Student: The target is a bacterial SirA-like domain-containing protein: MHDASTPVQNLAPDEVFDVRGETCPFPAMYSQRKLKKLPAGRVIEILIDHPPAAEETVPGICAEKNWPYHSVKEDGYWRIKVFKTHP

The binder is a nanobody that starts as: EVQLVESGGGLVQAGDSLRLSCTASGRIPDDGNMAWFRQAPGKEREFVSVIQRFFGRTDYADSVRGRFSISADSAKNTVYLQMNSLKPEDTAVYYCAVSSTIFAGGVRQPSKYDHWGQGTQVTVSS

In silico complex, binder last:
Amino acid sequence: MHDASTPVQNLAPDEVFDVRGETCPFPAMYSQRKLKKLPAGRVIEILIDHPPAAEETVPGICAEKNWPYHSVKEDGYWRIKVFKTHP
Amino acid sequence: EVQLVESGGGLVQAGDSLRLSCTASGRIPDDGNMAWFRQAPGKEREFVSVIQRFFGRTDYADSVRGRFSISADSAKNTVYLQMNSLKPEDTAVYYCAVSSTIFAGGVRQPSKYDHWGQGTQVTVSS
Repeated sequence: MHDASTPVQNLAPDEVFDVRGETCPFPAMYSQRKLKKLPAGRVIEILIDHPPAAEETVPGICAEKNWPYHSVKEDGYWRIKVFKTHP
Repeated sequence: EVQLVESGGGLVQAGDSLRLSCTASGRIPDDGNMAWFRQAPGKEREFVSVIQRFFGRTDYADSVRGRFSISADSAKNTVYLQMNSLKPEDTAVYYCAVSSTIFAGGVRQPSKYDHWGQGTQVTVSS
């Protein structure tokens, strides 16, 4: 499906997940739940306007699981692409 | 390519019930929002109902709240609209709508949905 040698920022997302406008703790909770549910091998792009979820929670999960990710700060939110390479 | 197939429309009398269904196929999230909109002649398309499958929430336009019920069969990627106590003002073409994005807010806005069915006519006579 996706080429593991391609940088995650260059992979086309299979899904876009937009939780902007949600209040604490829902952006972090929804993102964690979505990443758990997402099938392995998928690329997801997460849109979050909650700084702790975007800067700590999502990157922390990806780092612990060793899932490649790339975060871009936009005006007022983050765009985070995650390649869920394994469960 | 996303395809939406609606069914269940028809001509009924005031007070009757109808059940609409819509099956989505193609590259679309199986836990994304699925919505119904409607358009009467000479009017703008208006929100009817949405089921937010990932978030476990539903919403209804005030004009249909208590009369219409939205549900989904996620295994079949199908959304249903049960329409009870139909009134002549419910007469419209009903459209199924989905999005490639799973989104929490703005669920009543047509611009949030990038795939639309062809529509099914519902006509309610007095």

How does it sit on the target?

Tutor: All structures and outcomes here come from computer prediction, with nothing measured experimentally. Numbering runs sequentially along each chain, without an antibody scheme.

In CDR3, the backbones of Ile102 and Ala104 hydrogen-bond to the backbone of a target strand, at Val16 and Asp18. In CDR2, Phe54 and Phe55 rest against target Phe17 and Tyr30, while Arg57 pairs with target Glu22. In CDR1, Asp31 forms salt bridges with Lys34 and Lys37 on a target helix.

Student: Binder Thr101 touches target Val16, and Ile102 lies against target Phe17. What do Thr101Val and Ile102Val do together?

Tutor: The modelled interface improves, and this becomes the working design. Both valines keep the earlier contacts, and binder Phe103 now meets target Asp18. Valine suits extended backbones and nonpolar neighbors, which may help, but neither mutation can be credited alone.

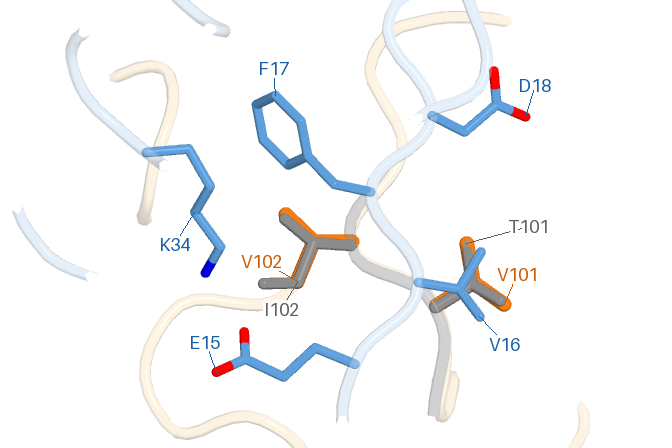
Thr101Val and Ile102Val near target Val16, Phe17 and Asp18, with old side chains gray, new ones orange and target residues blue. Only one of the repeated predictions is pictured each time, with dashes for its possible hydrogen bonds; a bond that most other predictions lack is treated as absent in the text.

Student: What about Phe54Tyr with Phe103Leu? Phe54 nestles among target Phe17, Tyr30, Arg33 and Lys34, and Phe103 touches target Asp18.

Tutor: The pair is computed to be strongly unfavorable, and the nanobody cannot be placed reliably. An added hydroxyl might fit poorly in the niche around 54, though the leucine could also be responsible.

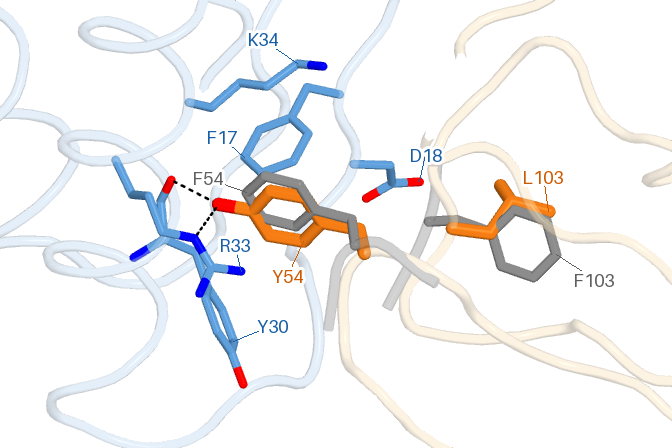
Phe54Tyr and Phe103Leu with target Phe17, Asp18, Tyr30, Arg33 and Lys34.

Student: Phe55 contacts target Phe17, Val19 and Tyr30, Arg57 pairs with target Glu22, and Gly105 grazes target Arg20. How do Phe55Ile, Arg57Glu and Gly105Val fare?

Tutor: They are predicted to destabilize the complex. Val105 reaches target Gly21 and Glu22, but Ile55 retains only target Tyr30, Glu57 has no stable partner, and Ala104 loses its backbone bond. Less nonpolar coverage and the charge reversal plausibly outweigh the gain.

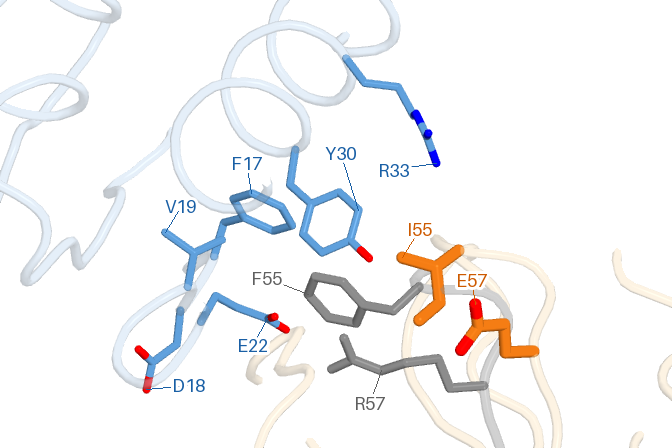
Phe55Ile and Arg57Glu near target Phe17, Val19, Glu22 and Tyr30.

Student: And Gly105Arg alone, replacing that glycine beside target Arg20?

Tutor: It is computed to be favorable and joins the working design. Arg105 lies against target Gly21 and forms a salt bridge with Glu22, although binder Lys112 loses its bridge to target Asp18. A long, positive side chain seems to suit the acid on this loop.

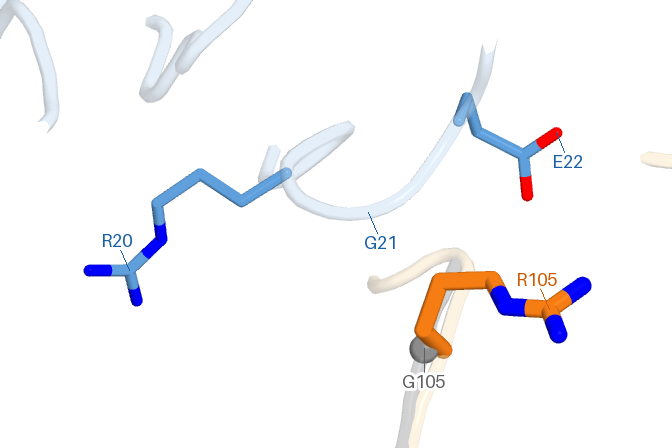
Gly105Arg beside target Arg20, Gly21 and Glu22.

Student: Pro29 in CDR1 makes no lasting target contact. What happens with Pro29Leu?

Tutor: The modelled interface deteriorates sharply. Leu29 gains a contact with target Glu15, so the contacts don't explain it. Perhaps proline's rigid ring helps shape CDR1.

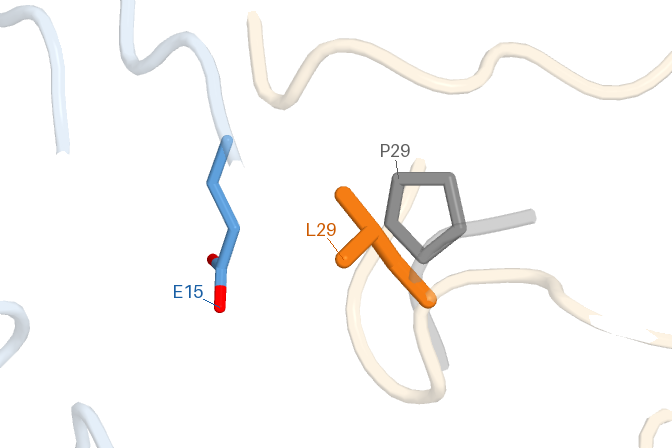
Pro29Leu beside target Glu15.

Student: Suppose Pro29Leu comes with Val102Ile and Pro110Arg. Neither proline steadily touches the target, while Val102 holds its strand.

Tutor: That variant is computed to be unfavorable, though less severely. Leu29 again meets target Glu15, Ile102 keeps the strand contacts, and Arg110 finds no steady partner. Nothing in those contacts accounts for the milder loss.

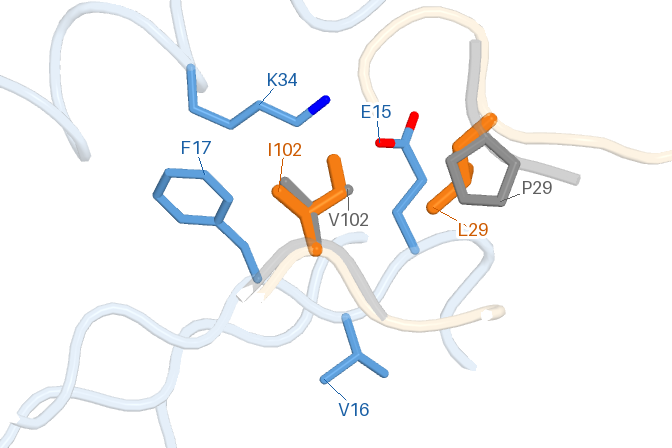
Pro29Leu and Val102Ile with target Glu15, Val16, Phe17 and Lys34.

Student: Phe103 only brushes target Asp18 in the working design. What does Phe103Tyr do?

Tutor: Predicted binding is essentially unchanged, so the working design keeps phenylalanine. Tyr103 rests against target Asp18, and Ala104 picks up target Val19, but extra contact need not mean extra stability.

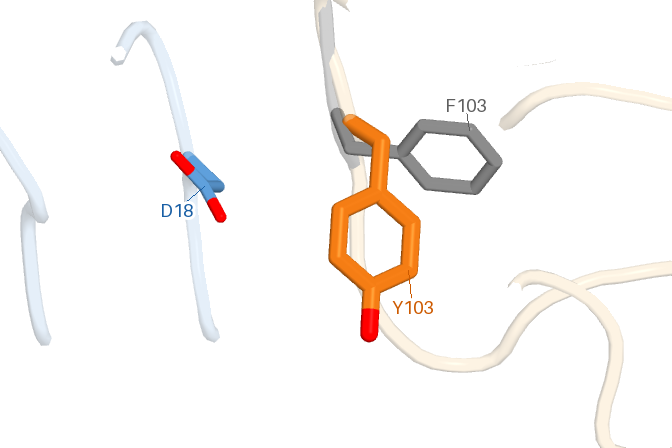
Phe103Tyr beside target Asp18.

Student: How about Asp31Glu, Phe54Leu and Ala104Tyr? Asp31 pairs with target Lys34 and Lys37, Phe54 occupies its niche, and Ala104 bonds to target Asp18 and touches Glu22.

Tutor: Together they are predicted to destabilize the complex greatly, leaving no trustworthy pose. A longer acid, a lost ring or new bulk beside the strand could each spoil the fit, and this variant cannot separate them.

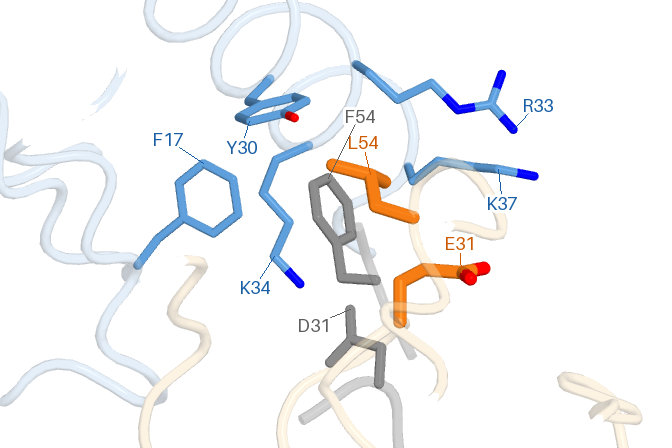
Asp31Glu and Phe54Leu with target Phe17, Tyr30, Arg33, Lys34 and Lys37.

Student: Phe55 and Val102 share target Phe17, and Arg105 pairs with target Glu22. What comes of Phe55Trp, Val102Leu and Arg105Lys?

Tutor: The modelled interface deteriorates badly. Trp55 now contacts target Phe26, Met29, Tyr30 and Arg33. Leu102 loses its backbone bonds, and Lys105 switches to target Asp18, close to the like-charged Arg20. Each mutation preserves chemical class, yet the altered shapes apparently undo the strand pairing.

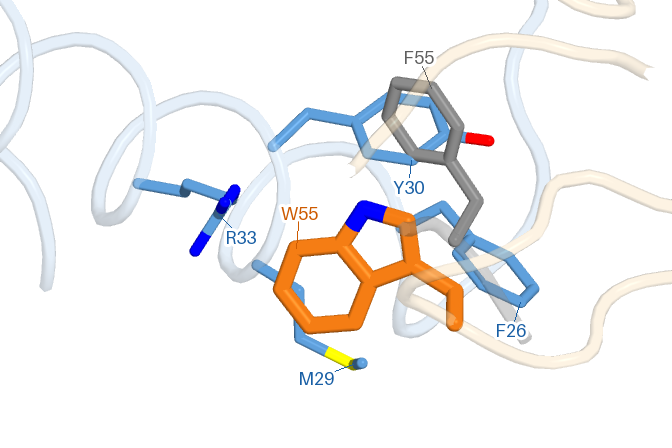
Phe55Trp near target Phe26, Met29, Tyr30 and Arg33, with the old binder laid onto the new pose.

Student: What if Pro29Leu and Val102Ile come without Pro110Arg, changing just the noncontacting proline and the valine on target Phe17?

Tutor: This is computed to be highly unfavorable. Leu29 touches target Glu15 and Ile102 holds the strand, but binder Asp30 loses a salt bridge to target Lys37. Arg110 therefore seems to soften the loss in the triple variant. All the Leu29 variants fall behind, consistent with a structural role for proline.

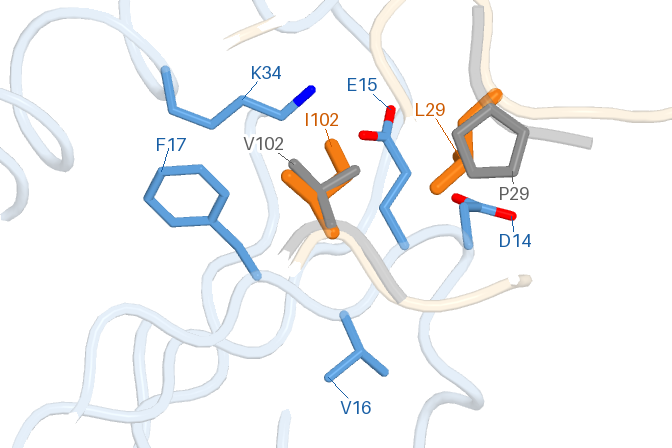
Pro29Leu and Val102Ile near target Asp14, Glu15, Val16 and Phe17.

Student: Val101 leans on target Val16. How does Val101Glu do?

Tutor: It is predicted to destabilize the complex markedly. Glu101 still touches that valine and Arg105 gains contacts with target Arg20, but Phe55 loses target Phe17. An acid is probably unwelcome against a nonpolar side chain, on a target strand already carrying Glu15 and Asp18.

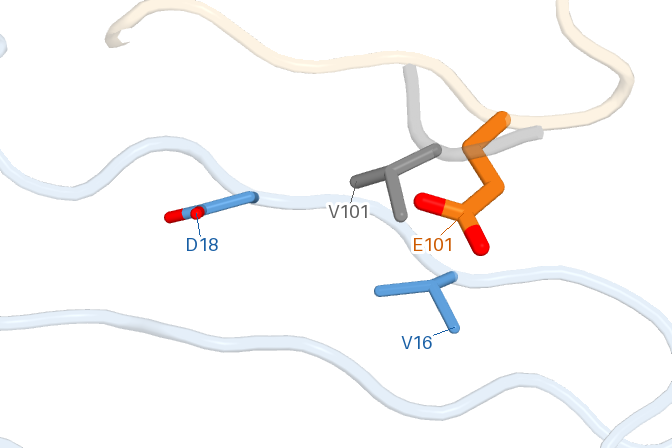
Val101Glu beside target Val16 and Asp18.

Student: And Phe103Thr with Arg105Asn? Phe103 skims target Asp18, while Arg105 engages target Gly21 and Glu22.

Tutor: Here the modelled interface deteriorates steeply. Thr103 touches target Asp18 and Asn105 bonds to the backbone of target Arg20, but the salt bridge from 105 disappears. So do Ala104's backbone bond and Phe55's contact with target Phe17, suggesting that the disturbance spreads beyond the mutated sites.

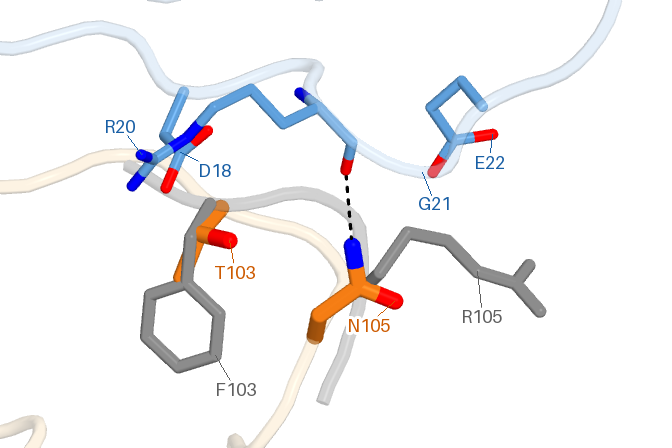
Phe103Thr and Arg105Asn with target Asp18, Arg20, Gly21 and Glu22.

Student: Val102 bonds to target Val16 and Asp18 and touches Phe17. What does Val102Leu do alone?

Tutor: It is computed to be very unfavorable. The pose shifts: Leu102 contacts target Phe17, Val19 and Tyr30 without the backbone bonds, and Asp31 loses its bridge to target Lys34. Valine and isoleucine both branch at the beta carbon, which probably supports the strand geometry better than leucine's more distant branch.

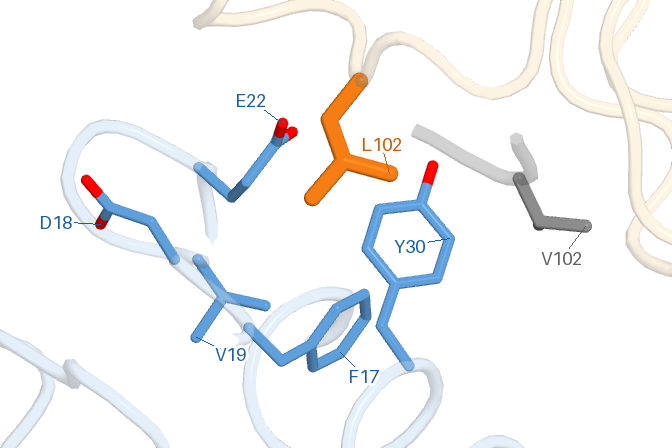
Val102Leu near target Phe17, Asp18, Val19 and Tyr30, with the old binder laid onto the new pose.

Student: In CDR1, Arg27 just reaches target Asp14, Asp30 pairs with target Lys37, and Asp31 with both helix lysines. What about Arg27His, Asp30Asn and Asp31Tyr?

Tutor: They are predicted to destabilize the complex severely, and no dependable arrangement emerges. Removing both acids opposite a positive patch is a plausible cause, though no single mutation is isolated.

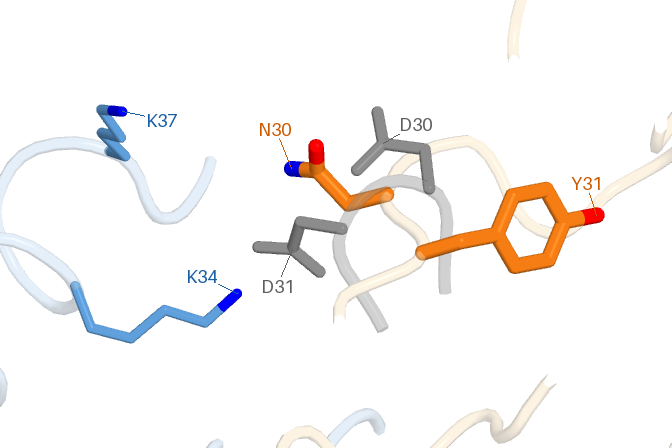
Asp30Asn and Asp31Tyr with target Lys34 and Lys37.

Student: How do Asp30Ser, Val102Ile and Phe103Tyr fare? The old residues respectively pair with target Lys37, hold the target strand and graze its Asp18.

Tutor: This variant is predicted to stabilize the complex and becomes the working design. Ser30 gives up the salt bridge, Ile102 keeps the backbone bonds, Tyr103 settles on target Asp18, and Ala104 gains target Val19. Closer CDR3 packing may help, but Phe103Tyr is neutral alone, so the credit stays with the combination.

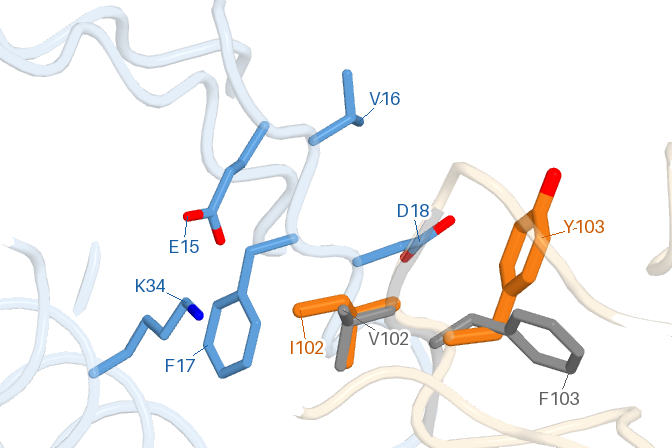
Val102Ile and Phe103Tyr near target Val16, Phe17 and Asp18.

Student: Phe54 touches target Phe17, Tyr30, Arg33 and Lys34, the last two being positive. What does Phe54Glu do?

Tutor: The modelled interface deteriorates greatly. Glu54 forms salt bridges with target Lys34 and Lys37, and keeps the Phe17 contact and a backbone bond to Arg33, but the packing against the helix is lost. The new charge pairs apparently cannot replace a well-seated aromatic ring.

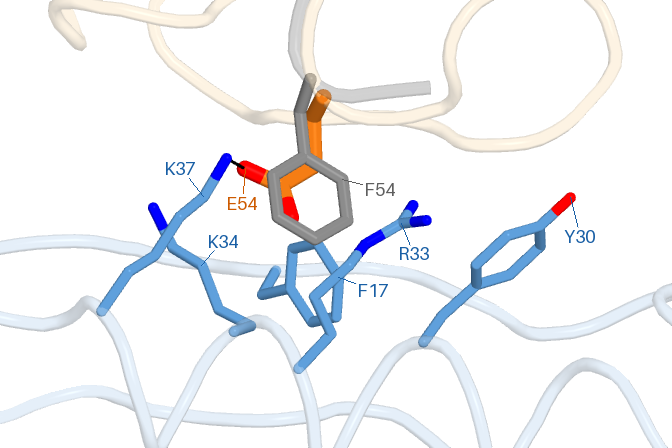
Phe54Glu among target Phe17, Tyr30, Arg33, Lys34 and Lys37.

Student: Which design comes out best overall?

Tutor: The one carrying Asp30Ser, Thr101Val, Phe103Tyr and Gly105Arg, with Ile102 restored. Its interface is confidently modelled and computed to be far more favorable than the starting one: EVQLVESGGGLVQAGDSLRLSCTASGRIPSDGNMAWFRQAPGKEREFVSVIQRFFGRTDYADSVRGRFSISADSAKNTVYLQMNSLKPEDTAVYYCAVSSVIYARGVRQPSKYDHWGQGTQVTVSS

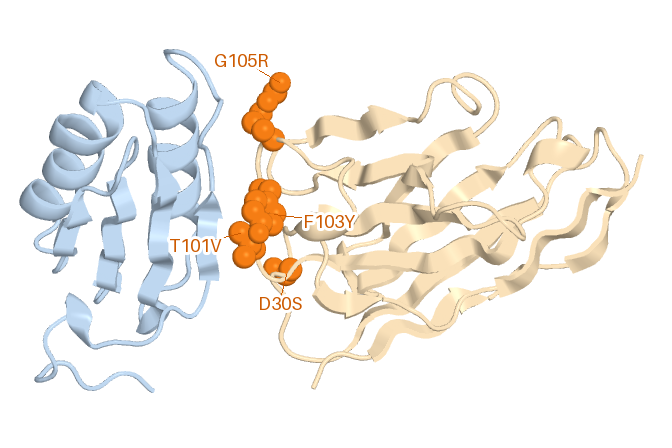
The final complex, with the target pale blue, the binder pale orange and side chains that differ from the start as orange spheres.

Student: So what does this target want from a binder?

Tutor: The predictions favor a CDR3 that pairs backbone to backbone with target Val16 and Asp18. That goes with valine at binder position 101, beta-branched isoleucine or valine at 102, an aromatic at 103 and alanine at 104, though evidence for the last two comes from combined mutations.

They also favor phenylalanines at 54 and 55 against target Phe17 and Tyr30, arginines at 57 and 105 near target Glu22, and Asp31 facing target Lys34 and Lys37. The neighboring binder Asp30 appears dispensable.

They disfavor glutamate at 54 or 101 and leucine at 29 or 102. More broadly, they warn against gaining new contacts at the cost of aromatic packing or backbone pairing.